# Side chains at a minibinder interface with OTU domain-containing protein 3

The target was OTU domain-containing protein 3.

Target sequence: MARRKSSEKCNQQQKPSTLKQKNKANSDDENFTCFKDQLKAMGLTLREIQGDGNCLFRALNDQLEGHTRNHLKYRFETVQYMKEHRSDFEPFVEDDIPFDQHLHNLGQPGTYAGNDAIVAFAKLHELVIVIHQLNTPLWQVKGTDKPNATELHLSYHNGDHYNSVRKIGDNTQGPASIRLAVSQHEV

Starting minibinder: MAFSFEFIAPNASKEEFKKYVKQLKKDGFIIEHIFEENGEYIARIIAKKGKELPFSLESLLKLQ

The predicted pose of the binder on its target:
């Protein structure tokens, strides 16, 4: 064994099934820790959102109001906006079903919401949505060109979940009120 | 309708940012401007009509 002596270390590796689970658990734990460290470097932290098909709208609700009780209202308003702006959103739907069926599905509680919902929400509320991901550049979805528009900050995890991003120490039941360090460099 | 997005790569090297921009062009996005602000690279992105879909954040996870 050119790179390592394993004779002594075999006793330390006495749980093969635990090792396999440990490798997956360590990778997930390390990724989540790294993500928190990435946000911490920006003065930010995660507020965890329930892992259900409503997480996008719950996270947006938390960004705006500091709670998730109105998430179904936000889902409904977003769907209504897309109905009223059909020509702007129909080209976004790539799932080979009719647009009206797509919107009906999106209007159902628990339905996974995609990037079209994010764009519609940003436009409806005339704000910017910022998406954070581990070791990934930020996306800003601008629903308006107005200077100093409100920013909503979400974190995107494992390709299927959103959490709310808050300032470190923010335990309030109010708006997150975050601005990117880049956009904050005014003179 | 075209949507305007900003792609910001905090702490990215110039070469890493170039790779991201190359992938965005391959995905059908139009790069309107590239600029640097406070040591960070920023691309302002416009999709053409019929290519105005915001790309999945998952596709960016596959870069590099």
């Amino acid at each position: 064994m050119a790179r390592r002596k394993s004779s002594e270390k075999c006793n330390q590796q006495q749980k093969p099934s635990t090792l396999k689970q440990k490798n997956k658990a360590n990778s997930d734990d390390e990724n989540f820790t790294c993500f928190k460290d990435q946000l911490k470097a920006m003065g930010l932290t995660l507020r965890e959102i329930q892992g259900d098909g409503n997480c996008l709208f719950r996270a947006l609700n938390d960004q705006l109001e500091g709670h998730t009780r109105n998430h179904l209202k936000y889902r409904f308003e977003t769907v209504q906006y897309m109905k009223e702006h059909r020509s702007d959103f129909e080209p976004f739907v790539e799932d080979d079903i009719p647009f009206d069926q797509h919107l009906h599905n999106l209007g159902q509680p628990g339905t996974y919401a995609g990037n079209d919902a994010i764009v519609a929400f940003a436009k409806l509320h005339e704000l910017v949505i910022v998406i954070h991901q581990l070791n990934t550049p930020l996306w800003q979805v601008k629903g308006t060109d107005k200077p100093n528009a409100t920013e909503l900050h979400l974190s995107y995890h494992n390709g299927d979940h959103y959490n709310s991003v808050r300032k470190i120490g923010d335990n309030t039941q109010g708006p997150a009120s975050i601005r990117l360090a880049v956009s904050q460099h005014e003179v | 309708m075209a949507f305007s997005f900003e792609f910001i790569a905090p702490n990215a090297s110039k070469e890493e940012f170039k790779k991201y921009v190359k992938q965005l062009k391959k995905d059908g996005f139009i790069i309107e401007h590239i600029f640097e602000e406070n040591g960070e690279y920023i691309a302002r992105i416009i999709a053409k009509k019929g290519k105005e879909l915001p790309f999945s954040l998952e596709s960016l996870l596959k870069l590099q």

All structures and binding changes here were computed by a structure prediction model, not measured.

## The binder's long loop and first strand

The first candidate, E52Q, was predicted to be neutral against its parent, the best design so far. In the binder's long loop, E52 had no consistent partner, and glutamine only grazed target P91 and F92. The swap was set aside.

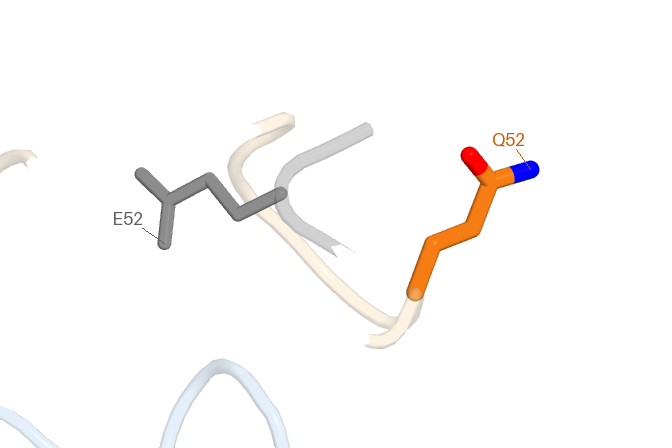
E52Q with the old binder overlaid on the new pose, the old side chain gray, the new orange, and no target residue (blue in close-ups) near enough to draw. In every panel, a dashed line is a polar contact in that particular model; the text goes by what most predictions agree on, which may be fewer bonds.

M1I/F3V/Y20F ranked worse. Binder M1 had been free, F3 on the first strand had rested against target F92, V119 and K123, and Y20 on the first helix against target P137. The candidate could not be placed reliably, and no single swap could be blamed.

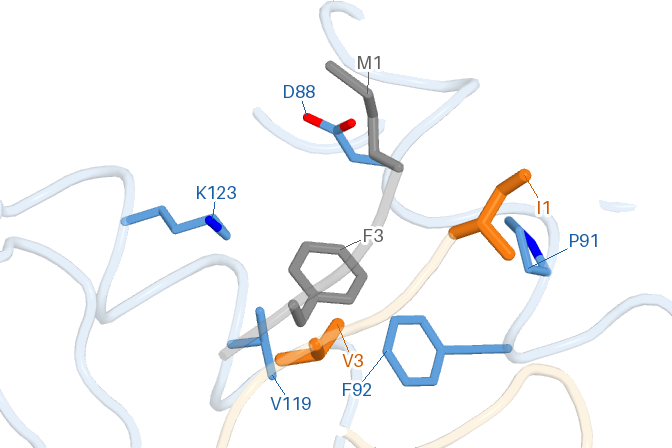
F3V and M1I with target D88, P91, F92, V119 and K123.

Y20L came out behind in the prediction. Aromatic rings stack well on proline, so leucine may have been a poorer partner for target P137, although the pose was too uncertain to confirm this.

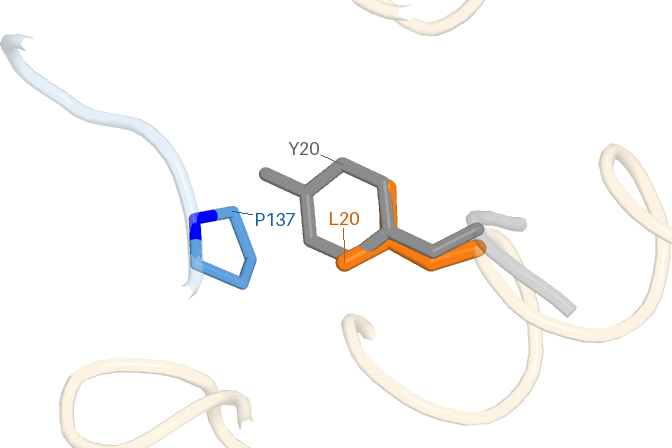
Y20L with target P137.

F55K ranked about level with the parent. In the long loop, F55 had touched target W139 and made a backbone hydrogen bond to target N115. The lysine candidate had no dependable pose, so the tie revealed little about this site.

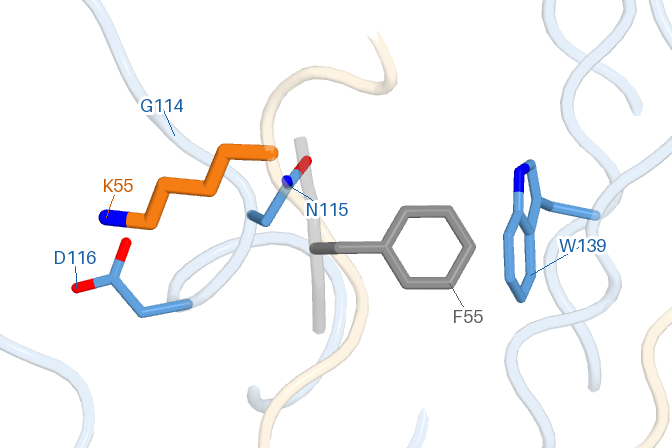
F55K overlaid on the earlier pose, with target G114, N115, D116 and W139.

F3L was predicted to bind about as well as the parent. Whether leucine retained the ring's contacts with target F92, V119 and K123 was unclear, as its placement was doubtful. The starting design remained the parent.

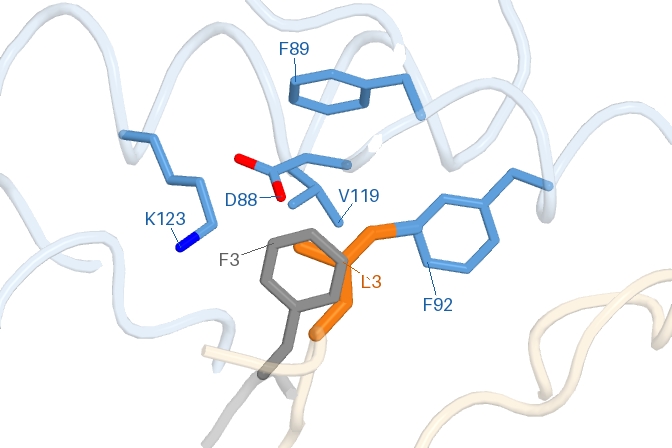
F3L with target D88, F89, F92, V119 and K123.

## Beside the target's strand

E6N came out ahead in the prediction and became the parent. Binder E6 had paired backbone to backbone with target Q140 and formed a salt bridge with target K142. Asparagine kept the pairing and traded the bridge for another hydrogen bond to Q140, which may have steadied the adjoining strands. Binder R44 also no longer sat near the like-charged K142.

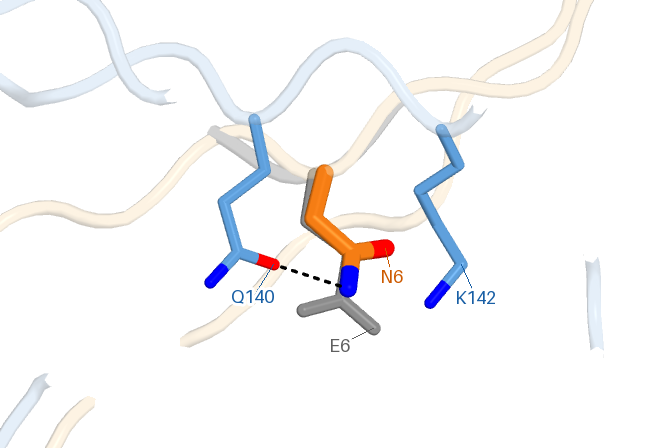
E6N with target Q140 and K142.

On this new parent, F3L was inferior by the score. Phenylalanine now reached target D88, F89, F92, V119 and K123, while the smaller leucine reached only F92 and V119. Binder L57 also lost contact with target Q133 and T136, so the cost may have extended beyond position 3.

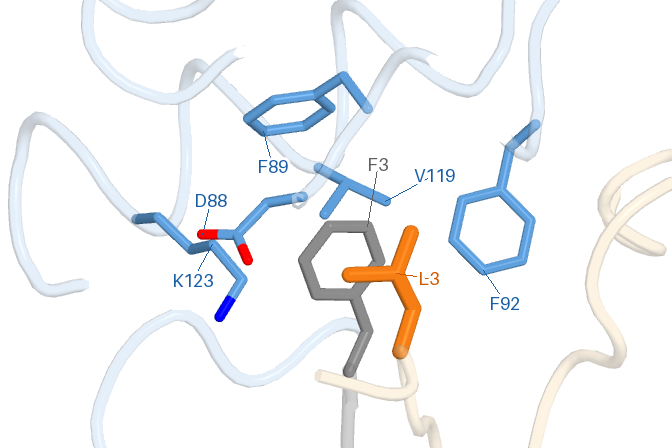
F3L with target D88, F89, F92, V119 and K123.

S4T made no appreciable difference in the prediction and was dropped. On the first strand, serine had only brushed target K142, and threonine found no lasting partner.

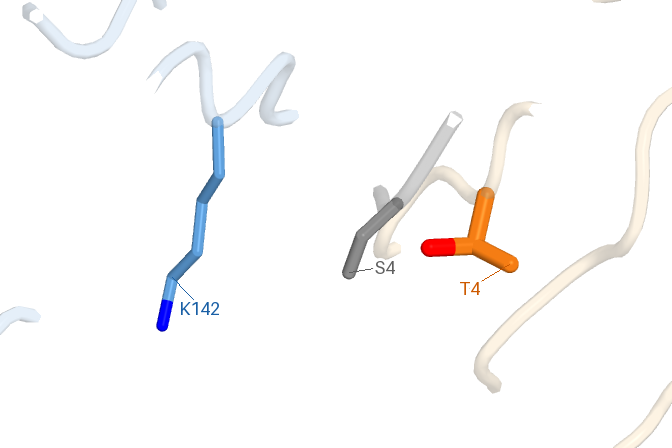
S4T with target K142.

## The binder's sheet and adjoining loop

E37R/I45V/E52Q was predicted to be beneficial, and all three swaps were carried forward. On the second strand, position 37 moved from skimming target V182 to skimming H185 and E186, an acidic neighbor that might suit arginine. Third-strand V45 retained isoleucine's contact with target W139, and Q52 had no regular partner. Elsewhere, binder F55 reached target I131, and binder S56 hydrogen-bonded to target N115. E52Q had been neutral earlier, but the gain could not be assigned to one swap.

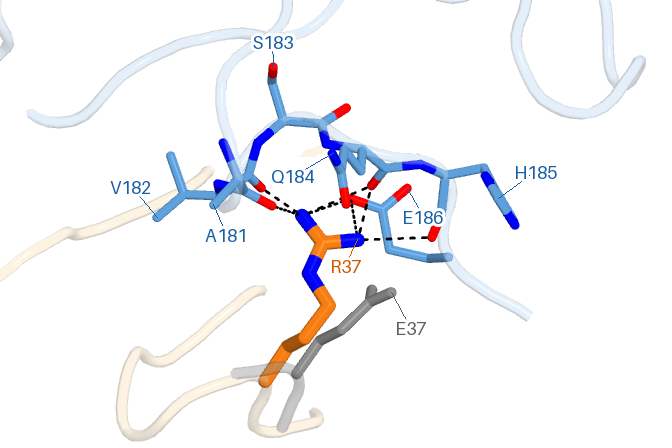
E37R with target residues A181 through E186.

L53V/P54F/L60I was predicted to bind worse. Binder L53 had lain against target F92, N115 and D116, with a backbone hydrogen bond to N115, which valine scarcely reached. The pose shifted, and F54 took over those three partners, leaving proline's place at target W139. I60 on the second helix kept its W139 contact, but binder G50 lost its backbone bond to target P91. Rearrangement of the loop was a plausible cause.

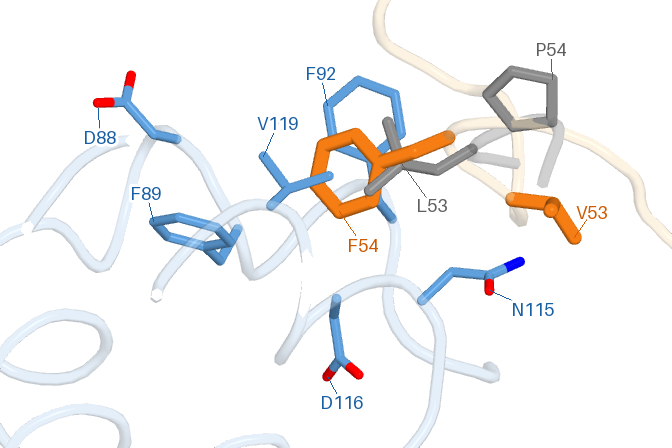
P54F and L53V, with the old binder overlaid on the new pose, beside target D88, F89, F92, N115, D116 and V119.

F7M/I8W/Q64T ranked far worse. On the first strand, methionine still met target P137 and W139, though without a flat ring. Bulky W8 kept the backbone pairing with target L138 but exchanged contact with target Q140 for L138 and L180. Terminal T64 lost glutamine's faint touch on target N135. The binder's loop also lost backbone bonds to target P91 and N115, suggesting a disturbance beyond the swapped sites.

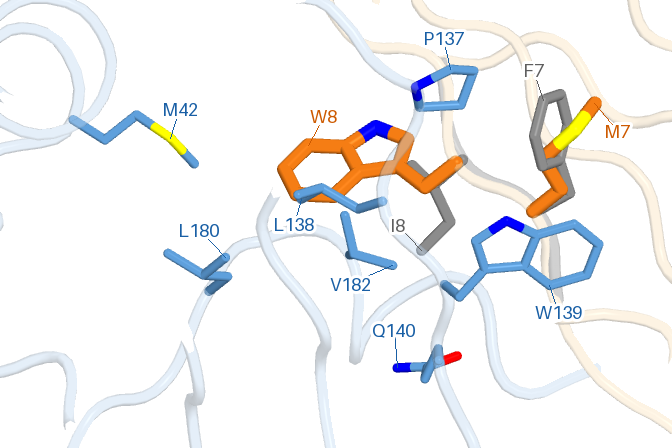
I8W and F7M with target M42, P137, L138, W139, Q140, L180 and V182.

E40A was superior by the score and joined the parent. Both residues at this third-strand position touched target V182, but alanine put no charge against that nonpolar side chain. Its small size may also have let the target's tail approach: binder I8 gained contact with target S183, and binder N38 hydrogen-bonded to the backbone of target A181.

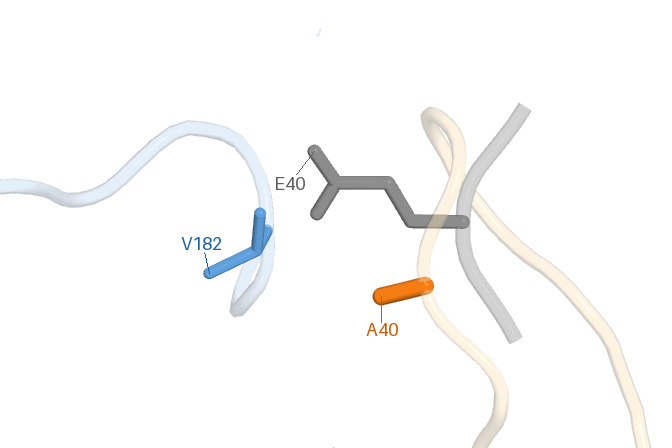
E40A with target V182.

## Aromatic residues around target W139

F3M/F5Y/F55Y fell far behind in the prediction. Binder M3 kept only target V119 among its partners, while Y5 preserved contacts with target V119, W139 and V141. Binder F55 had by now settled among target N115, I118, V119, I131, W139 and V141, with a backbone bond to Q133; tyrosine retained only W139. A hydroxyl may have fitted this largely nonpolar pocket poorly, though its effect was not isolated.

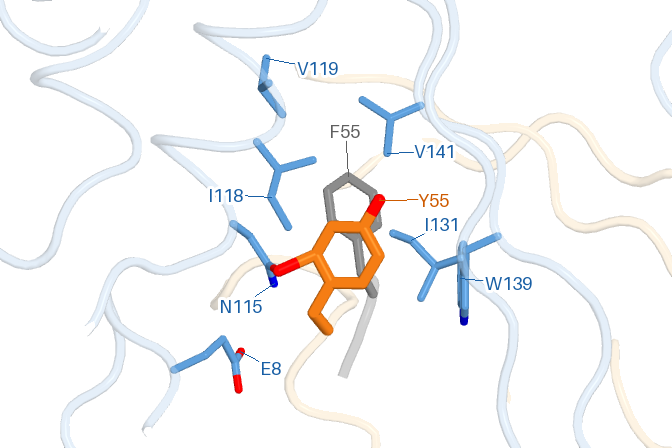
F55Y with target E8, N115, I118, V119, I131, W139 and V141.

F7Q was predicted to be strongly deleterious. The binder's ring had lain against target P137 and W139, whereas glutamine only skimmed them and L138. Binder L60 and L61 also lost their contacts with target W139 and T136, respectively. A polar amide apparently could not hold this hydrophobic cluster together.

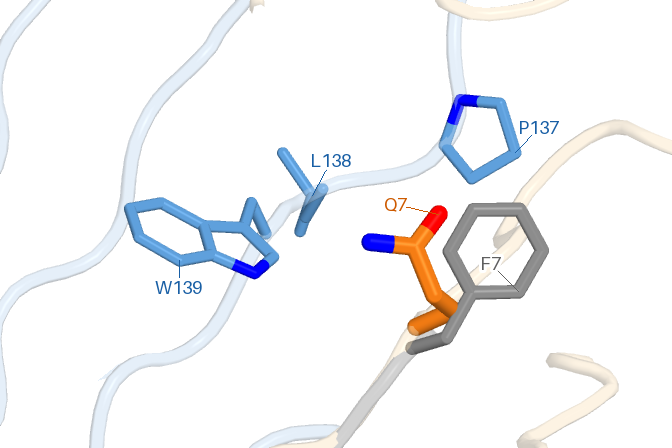
F7Q with target P137, L138 and W139.

With F55N, predicted binding was much worse. Small, polar asparagine gave up the pocket and only grazed target N115, while binder P54 lost its backbone bond to target W139. Lysine had been neutral here, but on a parent whose F55 was far less engaged. The ring seemingly became important once it was seated.

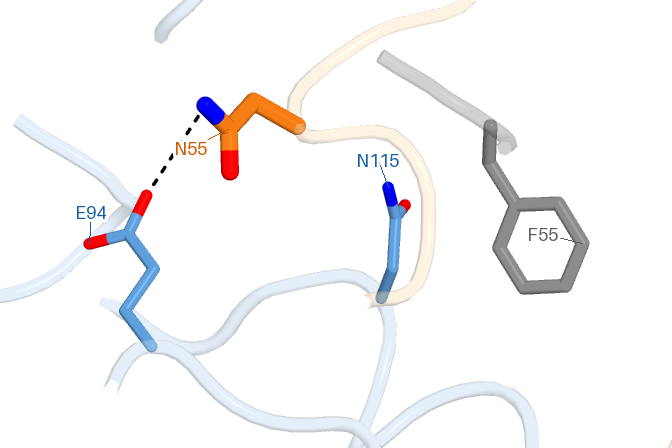
F55N, with the old binder overlaid on the new pose, beside target E94 and N115.

## The first strand and the loop near target F92

N6D/A47D/P54L was far inferior by the score. Binder D6 restored a salt bridge to target K142 but lost asparagine's extra hydrogen bond to target Q140. Third-strand D47, like alanine, hardly reached target F92. Binder L54 still touched target W139 but lacked proline's backbone bond to it. The pose shifted and the loop left target P91, perhaps partly because proline had held it in shape.

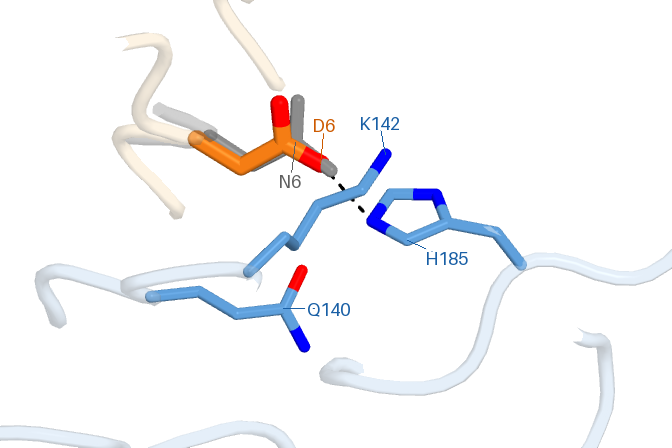
N6D with target Q140, K142 and H185.

F3L ranked better on this parent and was kept. Leucine touched only target F92, surrendering the ring's broader contacts, while distant binder Q64 gained a hydrogen bond to the backbone of target N135. The local contacts did not explain the gain. Having been neutral and then deleterious, this swap appeared to depend on its background.

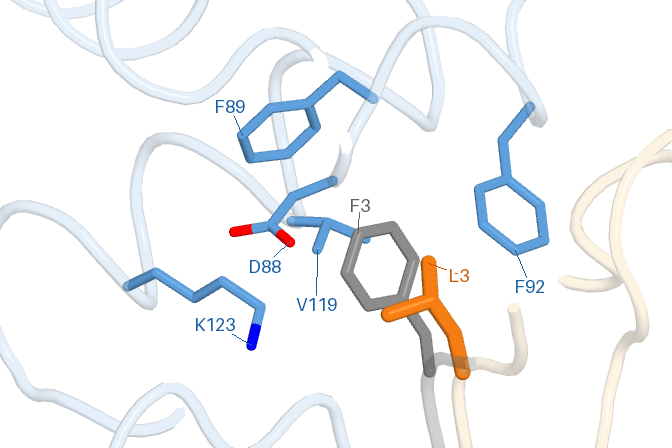
F3L with target D88, F89, F92, V119 and K123.

N6Q/K48M/L53I was predicted to bind far worse. The longer Q6 kept the backbone pairing with target Q140 but lost the extra hydrogen bond and leaned toward target K142. Third-strand M48 lost lysine's slight contact with target F92. Binder I53 relinquished both F92 and the backbone bond to target N115. As with valine, branching near the backbone may have suited this loop poorly, though neither was tested alone.

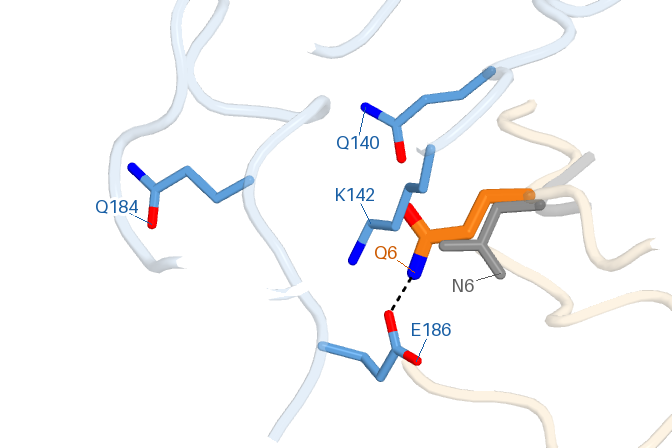
N6Q with target Q140, K142, Q184 and E186.

## The whole interface

The best design carried F3L/E6N/E37R/E40A/I45V/E52Q. It ranked far better than the start, with a confidently predicted interface.

Final minibinder: MALSFNFIAPNASKEEFKKYVKQLKKDGFIIEHIFERNGAYIARVIAKKGKQLPFSLESLLKLQ

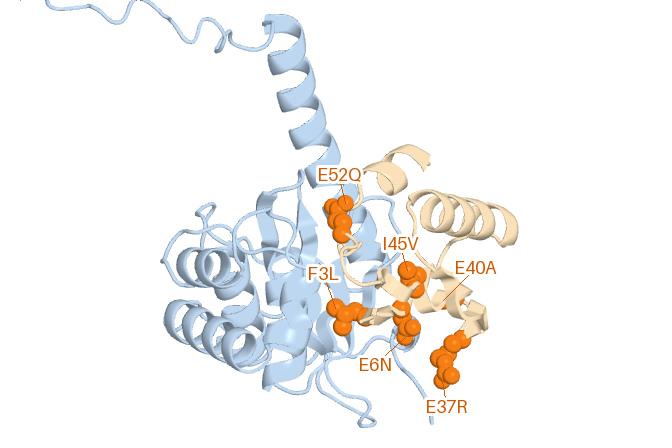
The final complex, with the target pale blue, the binder pale orange and the changed side chains as orange spheres.

The predictions favored a binder strand paired through positions 6 and 8 with target Q140 and L138, beside a hydrophobic cluster around target W139. Phenylalanine at binder positions 7 and 55 had the clearest support, with F5, V45 and L60 also covering W139, and Y20 against target P137. Neutral asparagine at position 6 was preferred to glutamate despite the lost salt bridge, as was small, nonpolar alanine at position 40 facing target V182.

Keeping binder L53 and P54, with their backbone bonds to target N115 and W139, also appeared favorable, though that evidence came from combined swaps. Position 3 took a hydrophobic residue against target F92, its preferred size varying with the parent. Above all, the predictions argued against polar replacements for the seated rings at 7 and 55, and against combinations that pulled the binder's loop away from target P91 and N115.